Designing an antibody Fv against a Pseudomonas acyl carrier protein

A serine at the head of a helix, set between an aspartate and a leucine, marks this site on an acyl carrier protein from Pseudomonas. In this family, that serine normally bears the phosphopantetheine arm that holds acyl chains. The helix mixes acidic and hydrophobic side chains, and neighboring loops complete the site. All structures and binding effects described here come from computation, and none has been measured in a laboratory.

Target sequence: MADPHSEMVIRCIVERLGLDRPPPVETRLIDLGMDSLDIVELLEDINKETGETISVKAISEGTTVSQLTALTRVQ

Starting Fv: VH: QVQLVQSGAEVKKPGSSVKVSCKSSGGSFSSVFTSWVRQAPGQGLDWMGGIYHSNGLIAYAQKFQGRVTISADIFSNTAYMELNSLTSEDTAVYFCARKISSLPGFSLDVWGQGTTVTVSS VL: QSALTQPPAVSGTPGQRVTISCSGSDSNGVFGGVNWYQQFPGTAPKLLIYSNTKRPSVVPDRFSGSKSGTSASLAISGLQSEDEAEYYCAATDFLKPVLVFGGGTQLTVL

Modelled complex:
């Protein structure tokens, strides 16, 4: 079941990376071929949508799409 | 279409400094990141550092830390790189390169024409 | 700082498929997306491949990229004489905004 936060985060990822289809939510961001600039820009996109101030420091090598969506729910 | 125009060639003495400018023109200015890359004669590309325009964060390659200063003026759409304490090993072509917001990652898809800096006594 | 290793030279004949490798060091840096650049003498580099495998629309599809672990590869199929150039891989750490170029590979078309 998709929730608004998951759908928004996935849309930002798909648009940012030019993906053909949504990634599974357990996919690690690094496995999508993202680099440090992609992370900064993705978070800027998400922060604009949510009004949050999610920092790059909240992201690690193991961060998945689902874990990223969980960050948008905090504030 | 976005174009990057760099300042002209420079001849410098050892121990001096050089400041190269990189002005963007044409199209919408939506650069997120501007890089400075140099290339010594017959050598490869050597990343010097860059500036994230959205938040002003600056990153430097360790090799140049302490000798290079990168800055930007958003109102004139111009980025700058200043390299101090020049030696003959700094003789190179200095490029600015920019990522536009439509491509992911550190995809440097717009490059300036290069600025030749010659350091000789 | 991480390093990217490329062979200094590769060669091929027109119509062949050639590959250029790009290997990351095991410095505990984890490279994100790998980019490839083409450079002709006296000119600025041109972006060929971004995000490991993607091409800008102006780049012919005979250029392709791949990545497995810390290794990346640029493949050029249907090799043409105008492909004779220097090729650079580039990447950053997944989390650190430090860009690294490989040493470059001179492609000669025989």
């Amino acid at each position: 079941m998709a929730d608004p936060h998951s759908e928004m985060v996935i849309r930002c990822i798909v648009e940012r990376l030019g993906l053909d289809r949504p990634p599974p939510v357990e996919t690690r961001l690094i496995d999508l071929g993202m680099d440090s600039l992609d992370i900064v820009e993705l978070l800027e996109d998400i922060n604009k949508e949510t009004g949050e101030t999610i920092s790059v420091k909240a992201i690690s090598e193991g961060t998945t799409v689902s874990q990223l969506t969980a960050l948008t729910r905090v504030q | 279409q976005v174009q990057l125009v760099q300042s002209g060639a420079e001849v410098k003495k050892p121990g001096s400094s050089v400041k190269v400018s990189c002005k963007s023109s044409g199209g919408s200015f939506s650069s997120v990141f501007t890089s400075w890359v140099r290339q010594a004669p017959g050598q490869g590309l050597d990343w010097m550092g860059g500036i994230y325009h959205s938040n002003g964060l600056i990153a430097y390659a360790q090799k140049f830390q302490g000798r290079v200063t990168i800055s930007a003026d958003i109102f004139s759409n111009t980025a700058y790189m200043e390299l101090n304490s020049l030696t003959s090993e700094d003789t190179a072509v200095y490029f600015c390169a920019r990522k536009i917001s439509s491509l992911p990652g550190f995809s440097l898809d717009v490059w300036g024409q290069g600025t030749t800096v010659t350091v000789s006594s | 700082q991480s390093a990217l290793t490329q062979p200094p030279a590769v060669s091929g004949t027109p119509g062949q498929r050639v590959t250029i490798s790009c290997s990351g060091s095991d410095s505990n840096g984890v490279f994100g997306g790998v980019n490839w650049y083409q450079q002709f003498p006296g000119t600025a580099p041109k972006l060929l491949i971004y995000s490991n495998t993607k091409r800008p629309s102006v780049v012919p599809d005979r250029f392709s990229g791949s990545k497995s672990g810390t290794s990346a590869s640029l493949a050029i199929s249907g090799l043409q004489s105008e492909d004779e150039a220097e090729y650079y891989c580039a990447a950053t750490d997944f989390l650190k905004p430090v860009l690294v170029f490989g040493g470059g590979t001179q492609l000669t078309v025989l």

Residues are numbered sequentially along each chain, without an antibody numbering scheme. In the starting model, heavy-chain loops meet target L37, D38, V40, E41 and E44 along the helix, while light-chain CDR-L3 reaches target S36 and a largely hydrophobic patch beside it. Each candidate is made from the running best, initially the starting Fv, and compared with it.

1. The first mutation is heavy-chain G105→P in CDR-H3, where the glycine backbone forms a hydrogen bond to target D38. The candidate is predicted to bind worse and is set aside. Its placement on the target is too uncertain for contacts to be assigned. Proline lacks an amide hydrogen and restricts the backbone, so it probably cannot offer the aspartate the same bond or follow the same turn.

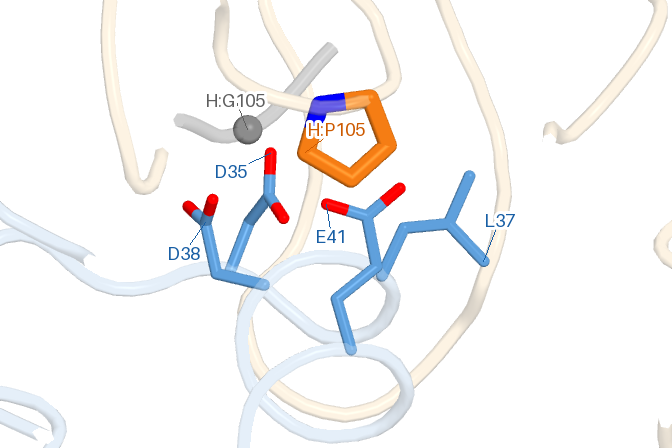
Heavy-chain G105→P is shown with target D35, L37, D38 and E41, with the old side chain gray, the new one orange and target residues blue, as in all close-ups. Here and below, any dashes link polar atoms that lie close in one sampled model; the description keeps to bonds found in a majority of the models.

2. Heavy-chain K99→Y is paired with light-chain L95→S. The CDR-H3 lysine forms a salt bridge with target E41 and leans against target L37, though it also lies near the positive target R16. The CDR-L3 leucine rests against target I59 and S60. Predicted affinity falls, and neither mutation is kept. The model yields no dependable arrangement of the complex. Tyrosine gives up the charge and serine gives up hydrophobic surface, and either loss could be responsible.

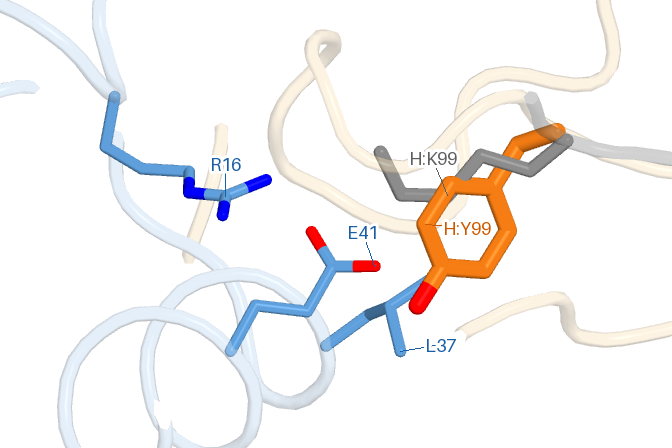
Heavy-chain K99→Y is overlaid on the earlier design's pose, with target R16, L37 and E41.

3. This candidate combines light-chain F31→N in CDR-L1 with light-chain T92→Y in CDR-L3. The phenylalanine only grazes target I30, and the threonine makes glancing contact with target D35 and S36. The pair is predicted to bind more weakly and is dropped. No reliable contacts emerge. Tyrosine may crowd the region around the target serine, or the phenylalanine may support its own loop, but the two effects cannot be separated.

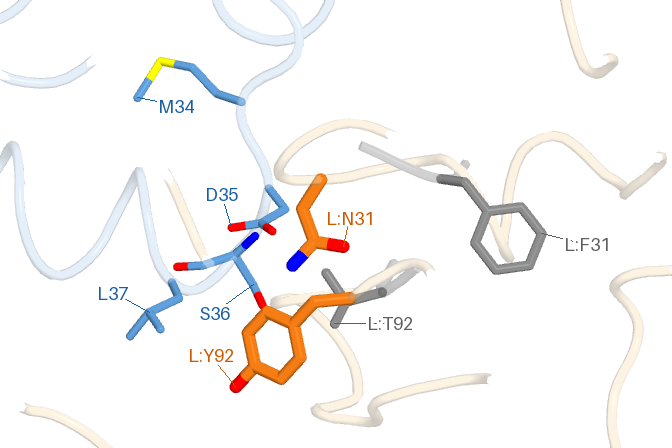
Light-chain F31→N and T92→Y are overlaid on the earlier design's pose, with target M34, D35, S36 and L37.

4. Heavy-chain S101→E places an acid in CDR-H3, where the serine just brushes target R16. The candidate is predicted to bind better and becomes the running best. The glutamate has no persistent partner on the target, but the interface shifts elsewhere. Heavy-chain Y52 now lies against target E41, and heavy-chain N55 forms a hydrogen bond to target E44. Heavy-chain Y52 and K99 lose contact with target L37, and light-chain G33 loses its backbone bond with target G33. Attraction to the arginine at a distance or a change in loop shape could contribute, although the contacts do not establish a cause.

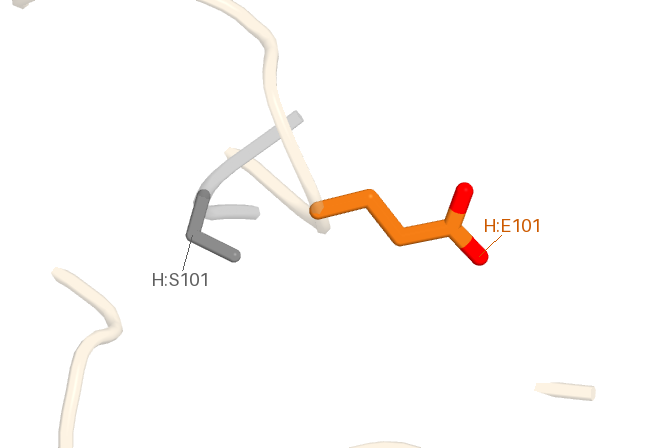
Heavy-chain S101→E is shown with the old binder overlaid on the new pose and no target residue near enough to draw.

5. Heavy-chain Y52→L in CDR-H2 comes together with heavy-chain S107→A in CDR-H3. The tyrosine lies against target E41 and E44, while the serine has no regular contact with the target. Predicted affinity falls, so the running best stands. The candidate cannot be positioned with confidence. Leucine lacks the broad ring and hydroxyl that plausibly suit this acidic stretch, though an effect of the alanine on its loop is also possible.

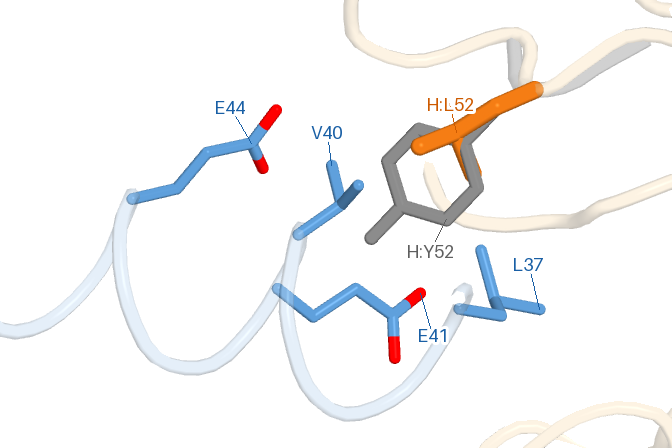
Heavy-chain Y52→L is shown with target L37, V40, E41 and E44.

6. Light-chain F94→W enlarges an aromatic residue in CDR-L3. The phenylalanine nestles among target L29, I30, M34, I39, I59, S60 and E61, and its backbone forms a hydrogen bond with that of target S36. With tryptophan, the Fv is predicted to bind more weakly, and the mutation is discarded. The modeled complex is too uncertain to show where the new ring goes. The pocket probably fits phenylalanine closely, leaving little room for a larger ring with a polar NH.

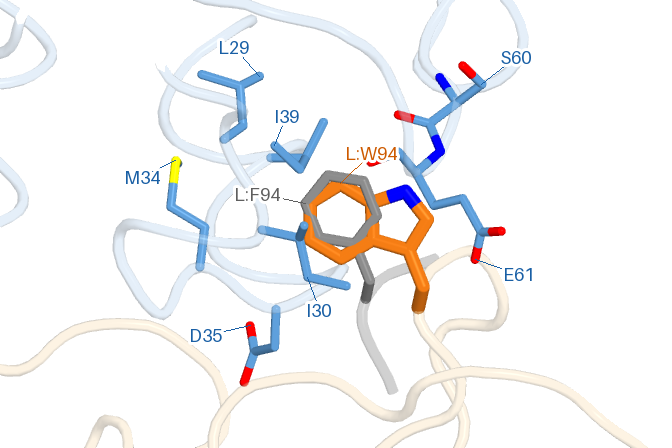
Light-chain F94→W is shown with target L29, I30, M34, D35, I39, S60 and E61.

7. In CDR-L1, light-chain V30→M replaces a valine that sits against target I30 and E61. This candidate is predicted to bind worse and is not retained. Its contacts remain unresolved. Methionine is also hydrophobic, but it is longer and more flexible, and the edge of the site may better suit a compact, branched side chain.

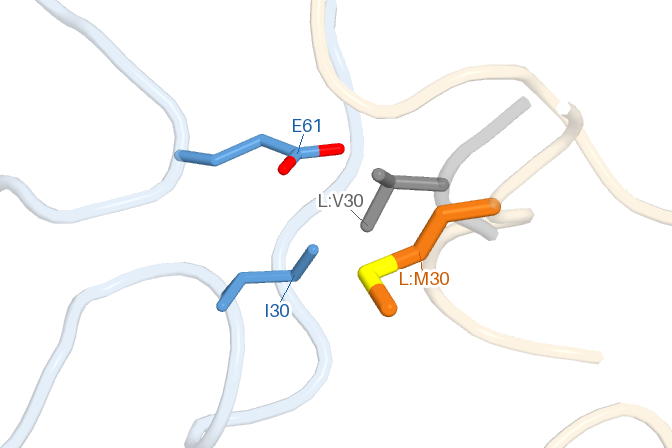
Light-chain V30→M is shown with target I30 and E61.

8. Light-chain T92→R introduces a positive charge where the threonine now rests against target D35. Predicted affinity falls sharply, and threonine stays. No trustworthy placement of the Fv is found. Arginine might seem a natural partner for aspartate, but a salt bridge needs room and suitable geometry. Together with the earlier tyrosine candidate, this result suggests that the position has little space for a large side chain.

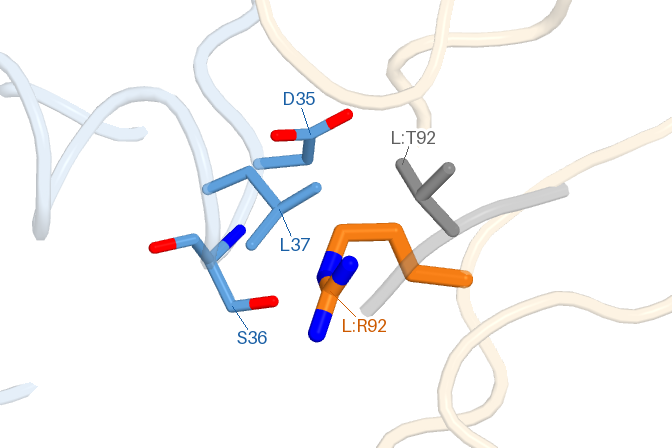
Light-chain T92→R is overlaid on the earlier design's pose, with target D35, S36 and L37.

9. Heavy-chain F106→L alters a CDR-H3 residue that contacts target L37 and forms a backbone hydrogen bond to target D35. The leucine version is predicted to bind more weakly and is left behind. The model does not settle on a reliable complex. Leucine could in principle make the same backbone bond, so the likelier cost is the flat aromatic surface that covers the target leucine and perhaps steadies the loop.

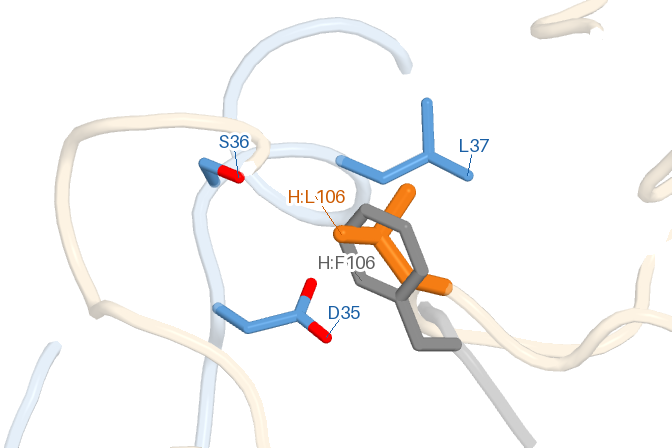
Heavy-chain F106→L is shown with target D35, S36 and L37.

10. Light-chain P97→I changes a CDR-L3 proline that has only marginal contact with target S36. The candidate is predicted to bind more tightly and takes over as the running best. The isoleucine reaches target L37, adding hydrophobic contact to a residue already met by the heavy chain. That contact is a plausible source of the gain, although removing proline may also let the loop relax.

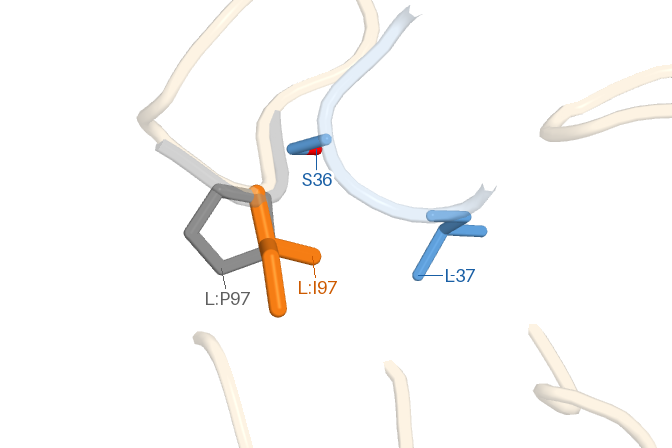
Light-chain P97→I is shown with target S36 and L37.

11. Heavy-chain Y52→R replaces a tyrosine that now spans target V40, E41 and E44 and forms a hydrogen bond to the last of these. The Fv is predicted to bind much worse, and the mutation is rejected. Its position on the target becomes uncertain. Although the nearby glutamates invite a positive charge, this result and the earlier leucine candidate suggest that the ring's shape matters, with its hydroxyl supplying a suitable polar edge.

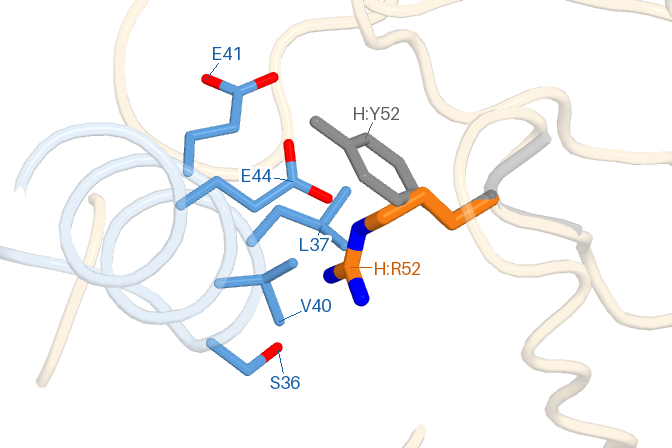
Heavy-chain Y52→R is overlaid on the earlier design's pose, with target S36, L37, V40, E41 and E44.

12. Heavy-chain S31→A in CDR-H1 is combined with light-chain G33→N in CDR-L1. The serine lightly touches target E41, and the glycine is only just in contact with target G33. Predicted affinity rises, and both mutations enter the running best. The alanine remains at the fringe of target E41, while the asparagine forms a hydrogen bond to the backbone of target G33. Meanwhile, heavy-chain Y52 loses its hydrogen bond to target E44, and light-chain I97 loses contact with target L37. The new bond is an appealing explanation, but neither mutation is tested alone.

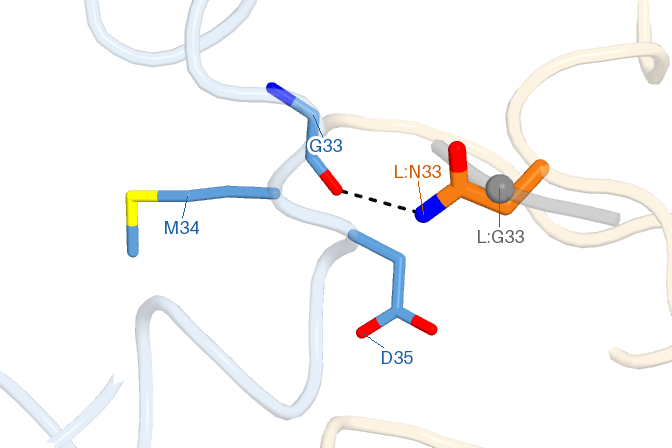
Light-chain G33→N is shown with target G33, M34 and D35.

13. Heavy-chain G105→A adds a methyl group to the glycine whose backbone bonds to target D38. Predicted affinity falls steeply, so glycine is retained. The alanine contacts target L37, and light-chain T92 gains a hydrogen bond to target D35. However, the bond to target D38 disappears, as does the backbone bond from heavy-chain F106 to target D35. Given the proline result, this turn probably needs glycine's small size or backbone freedom to engage the aspartates.

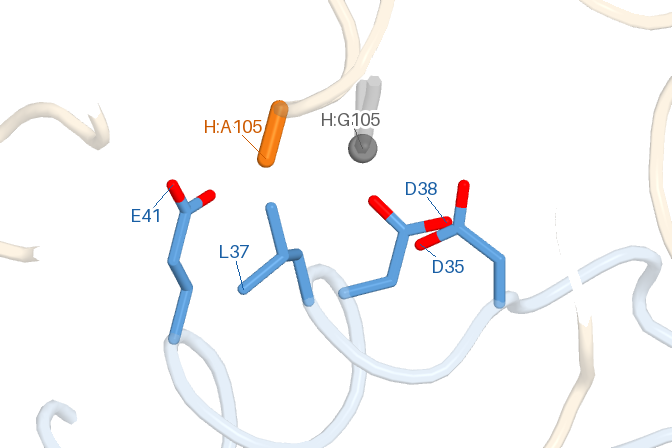
Heavy-chain G105→A is shown with target D35, L37, D38 and E41.

14. Light-chain V30→I lengthens a valine that, in the present running best, no longer holds a contact with the target. Predicted affinity is essentially unchanged, and valine stays. Isoleucine also finds no lasting partner. It preserves the branching that methionine lacks, which may explain why it is tolerated, though the two are tested in different backgrounds.

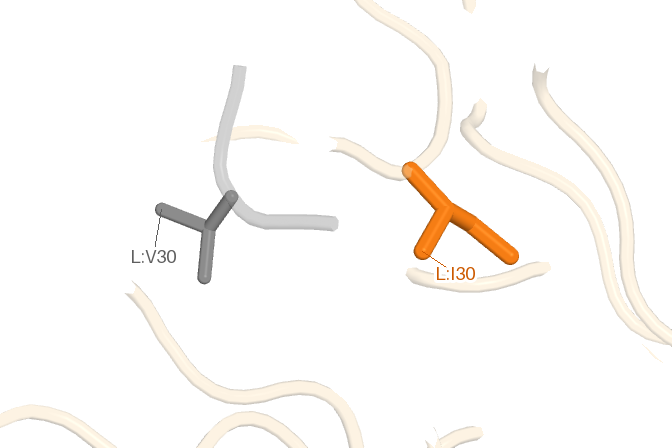
Light-chain V30→I is shown with the old binder overlaid on the new pose and no target residue within drawing range.

15. Heavy-chain K99→R accompanies light-chain K96→I in CDR-L3. The heavy-chain lysine pairs with target E41 near target R16, and the light-chain lysine bonds to target S36 through its backbone. The candidate is predicted to bind about as well as the running best, which remains in place. Arginine preserves the salt bridge and the proximity of like charges, isoleucine preserves the backbone bond, and light-chain I97 regains contact with target L37. Both mutations appear tolerated because these interactions survive, although opposing effects could cancel.

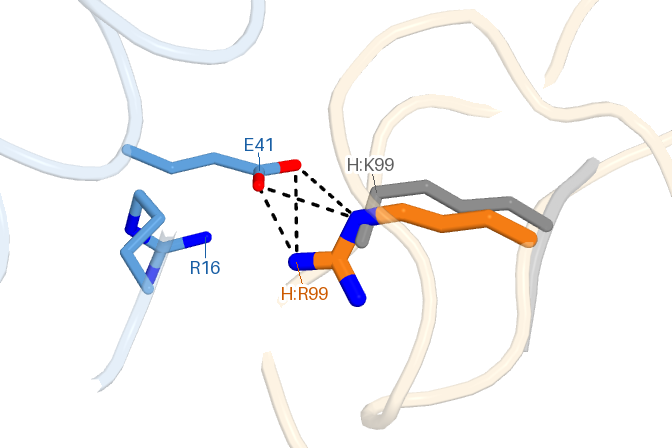
Heavy-chain K99→R is shown with target R16 and E41.

16. Heavy-chain K99→H is joined by light-chain N33→D. The lysine supplies the salt bridge to target E41, and the asparagine bonds to the backbone of target G33. This pair is predicted to bind far more weakly and is not carried forward. The resulting model is too doubtful to interpret. Histidine is shorter than lysine and mostly neutral, while aspartate loses the amide donor and brings negative charge toward an acidic site. Either or both could account for the decline.

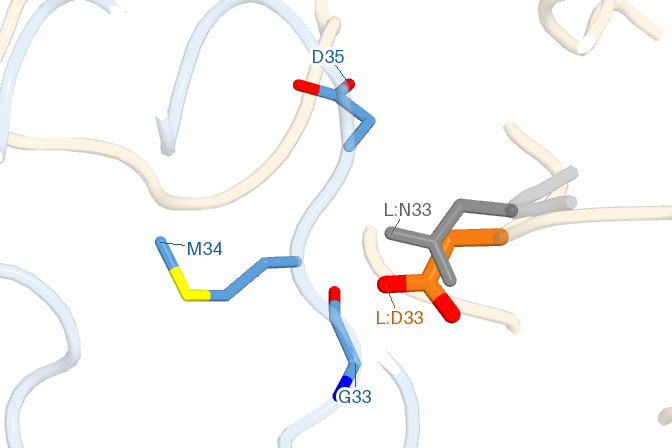
Light-chain N33→D is overlaid on the earlier design's pose, with target G33, M34 and D35.

17. Light-chain D93→T changes a CDR-L3 residue whose backbone forms a hydrogen bond with the backbone of target S36. Predicted affinity falls, and aspartate is kept. Threonine maintains that bond, and light-chain I97 again meets target L37, so the contacts do not explain the loss. The aspartate side chain may help shape the loop.

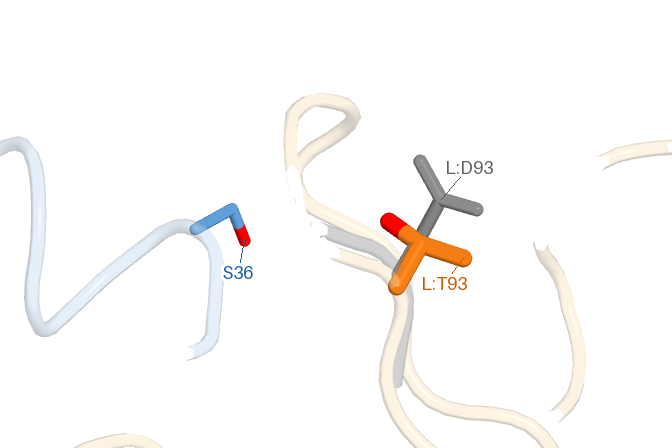
Light-chain D93→T is shown with target S36.

The overall best is candidate 12, which carries heavy-chain S31→A and S101→E and light-chain G33→N and P97→I. It is predicted to bind much more tightly than the starting Fv, with moderate confidence in the modeled interface.

Final Fv: VH: QVQLVQSGAEVKKPGSSVKVSCKSSGGSFSAVFTSWVRQAPGQGLDWMGGIYHSNGLIAYAQKFQGRVTISADIFSNTAYMELNSLTSEDTAVYFCARKIESLPGFSLDVWGQGTTVTVSS VL: QSALTQPPAVSGTPGQRVTISCSGSDSNGVFGNVNWYQQFPGTAPKLLIYSNTKRPSVVPDRFSGSKSGTSASLAISGLQSEDEAEYYCAATDFLKIVLVFGGGTQLTVL

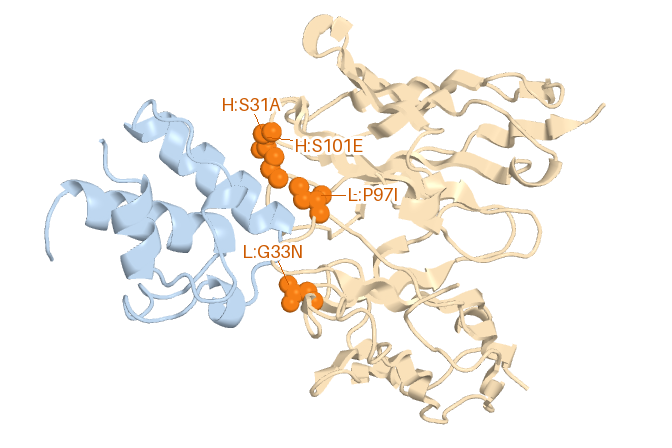
The whole final complex is shown with the target pale blue, the binder pale orange and the side chains that differ from the start as orange spheres.

The predictions favor a binder that fills the hydrophobic pocket beside target S36 with phenylalanine at light-chain 94, supported by leucine at light-chain 95, while the backbone of light-chain 93, 94 and 96 bonds to the serine. They favor glycine at heavy-chain 105 and phenylalanine at heavy-chain 106, whose backbones engage target D38 and D35. Heavy-chain F33 and F106 cover target L37. Farther along the helix, the preferred arrangement has tyrosine at heavy-chain 52, flanked by heavy-chain N55 at target E44 and heavy-chain L57 at target V40, with lysine or arginine at heavy-chain 99 facing target E41.

At the margins, the predictions favor glutamate at heavy-chain 101, isoleucine at light-chain 97, aspartate at light-chain 93 and, less certainly, asparagine at light-chain 33. They argue against bulk at light-chain 92, a larger ring at light-chain 94, methionine at light-chain 30 and replacing the glycine at heavy-chain 105. Acidic as the site is, arginine at heavy-chain 52 or light-chain 92 is strongly disfavored, which suggests that a charge must also fit the space available.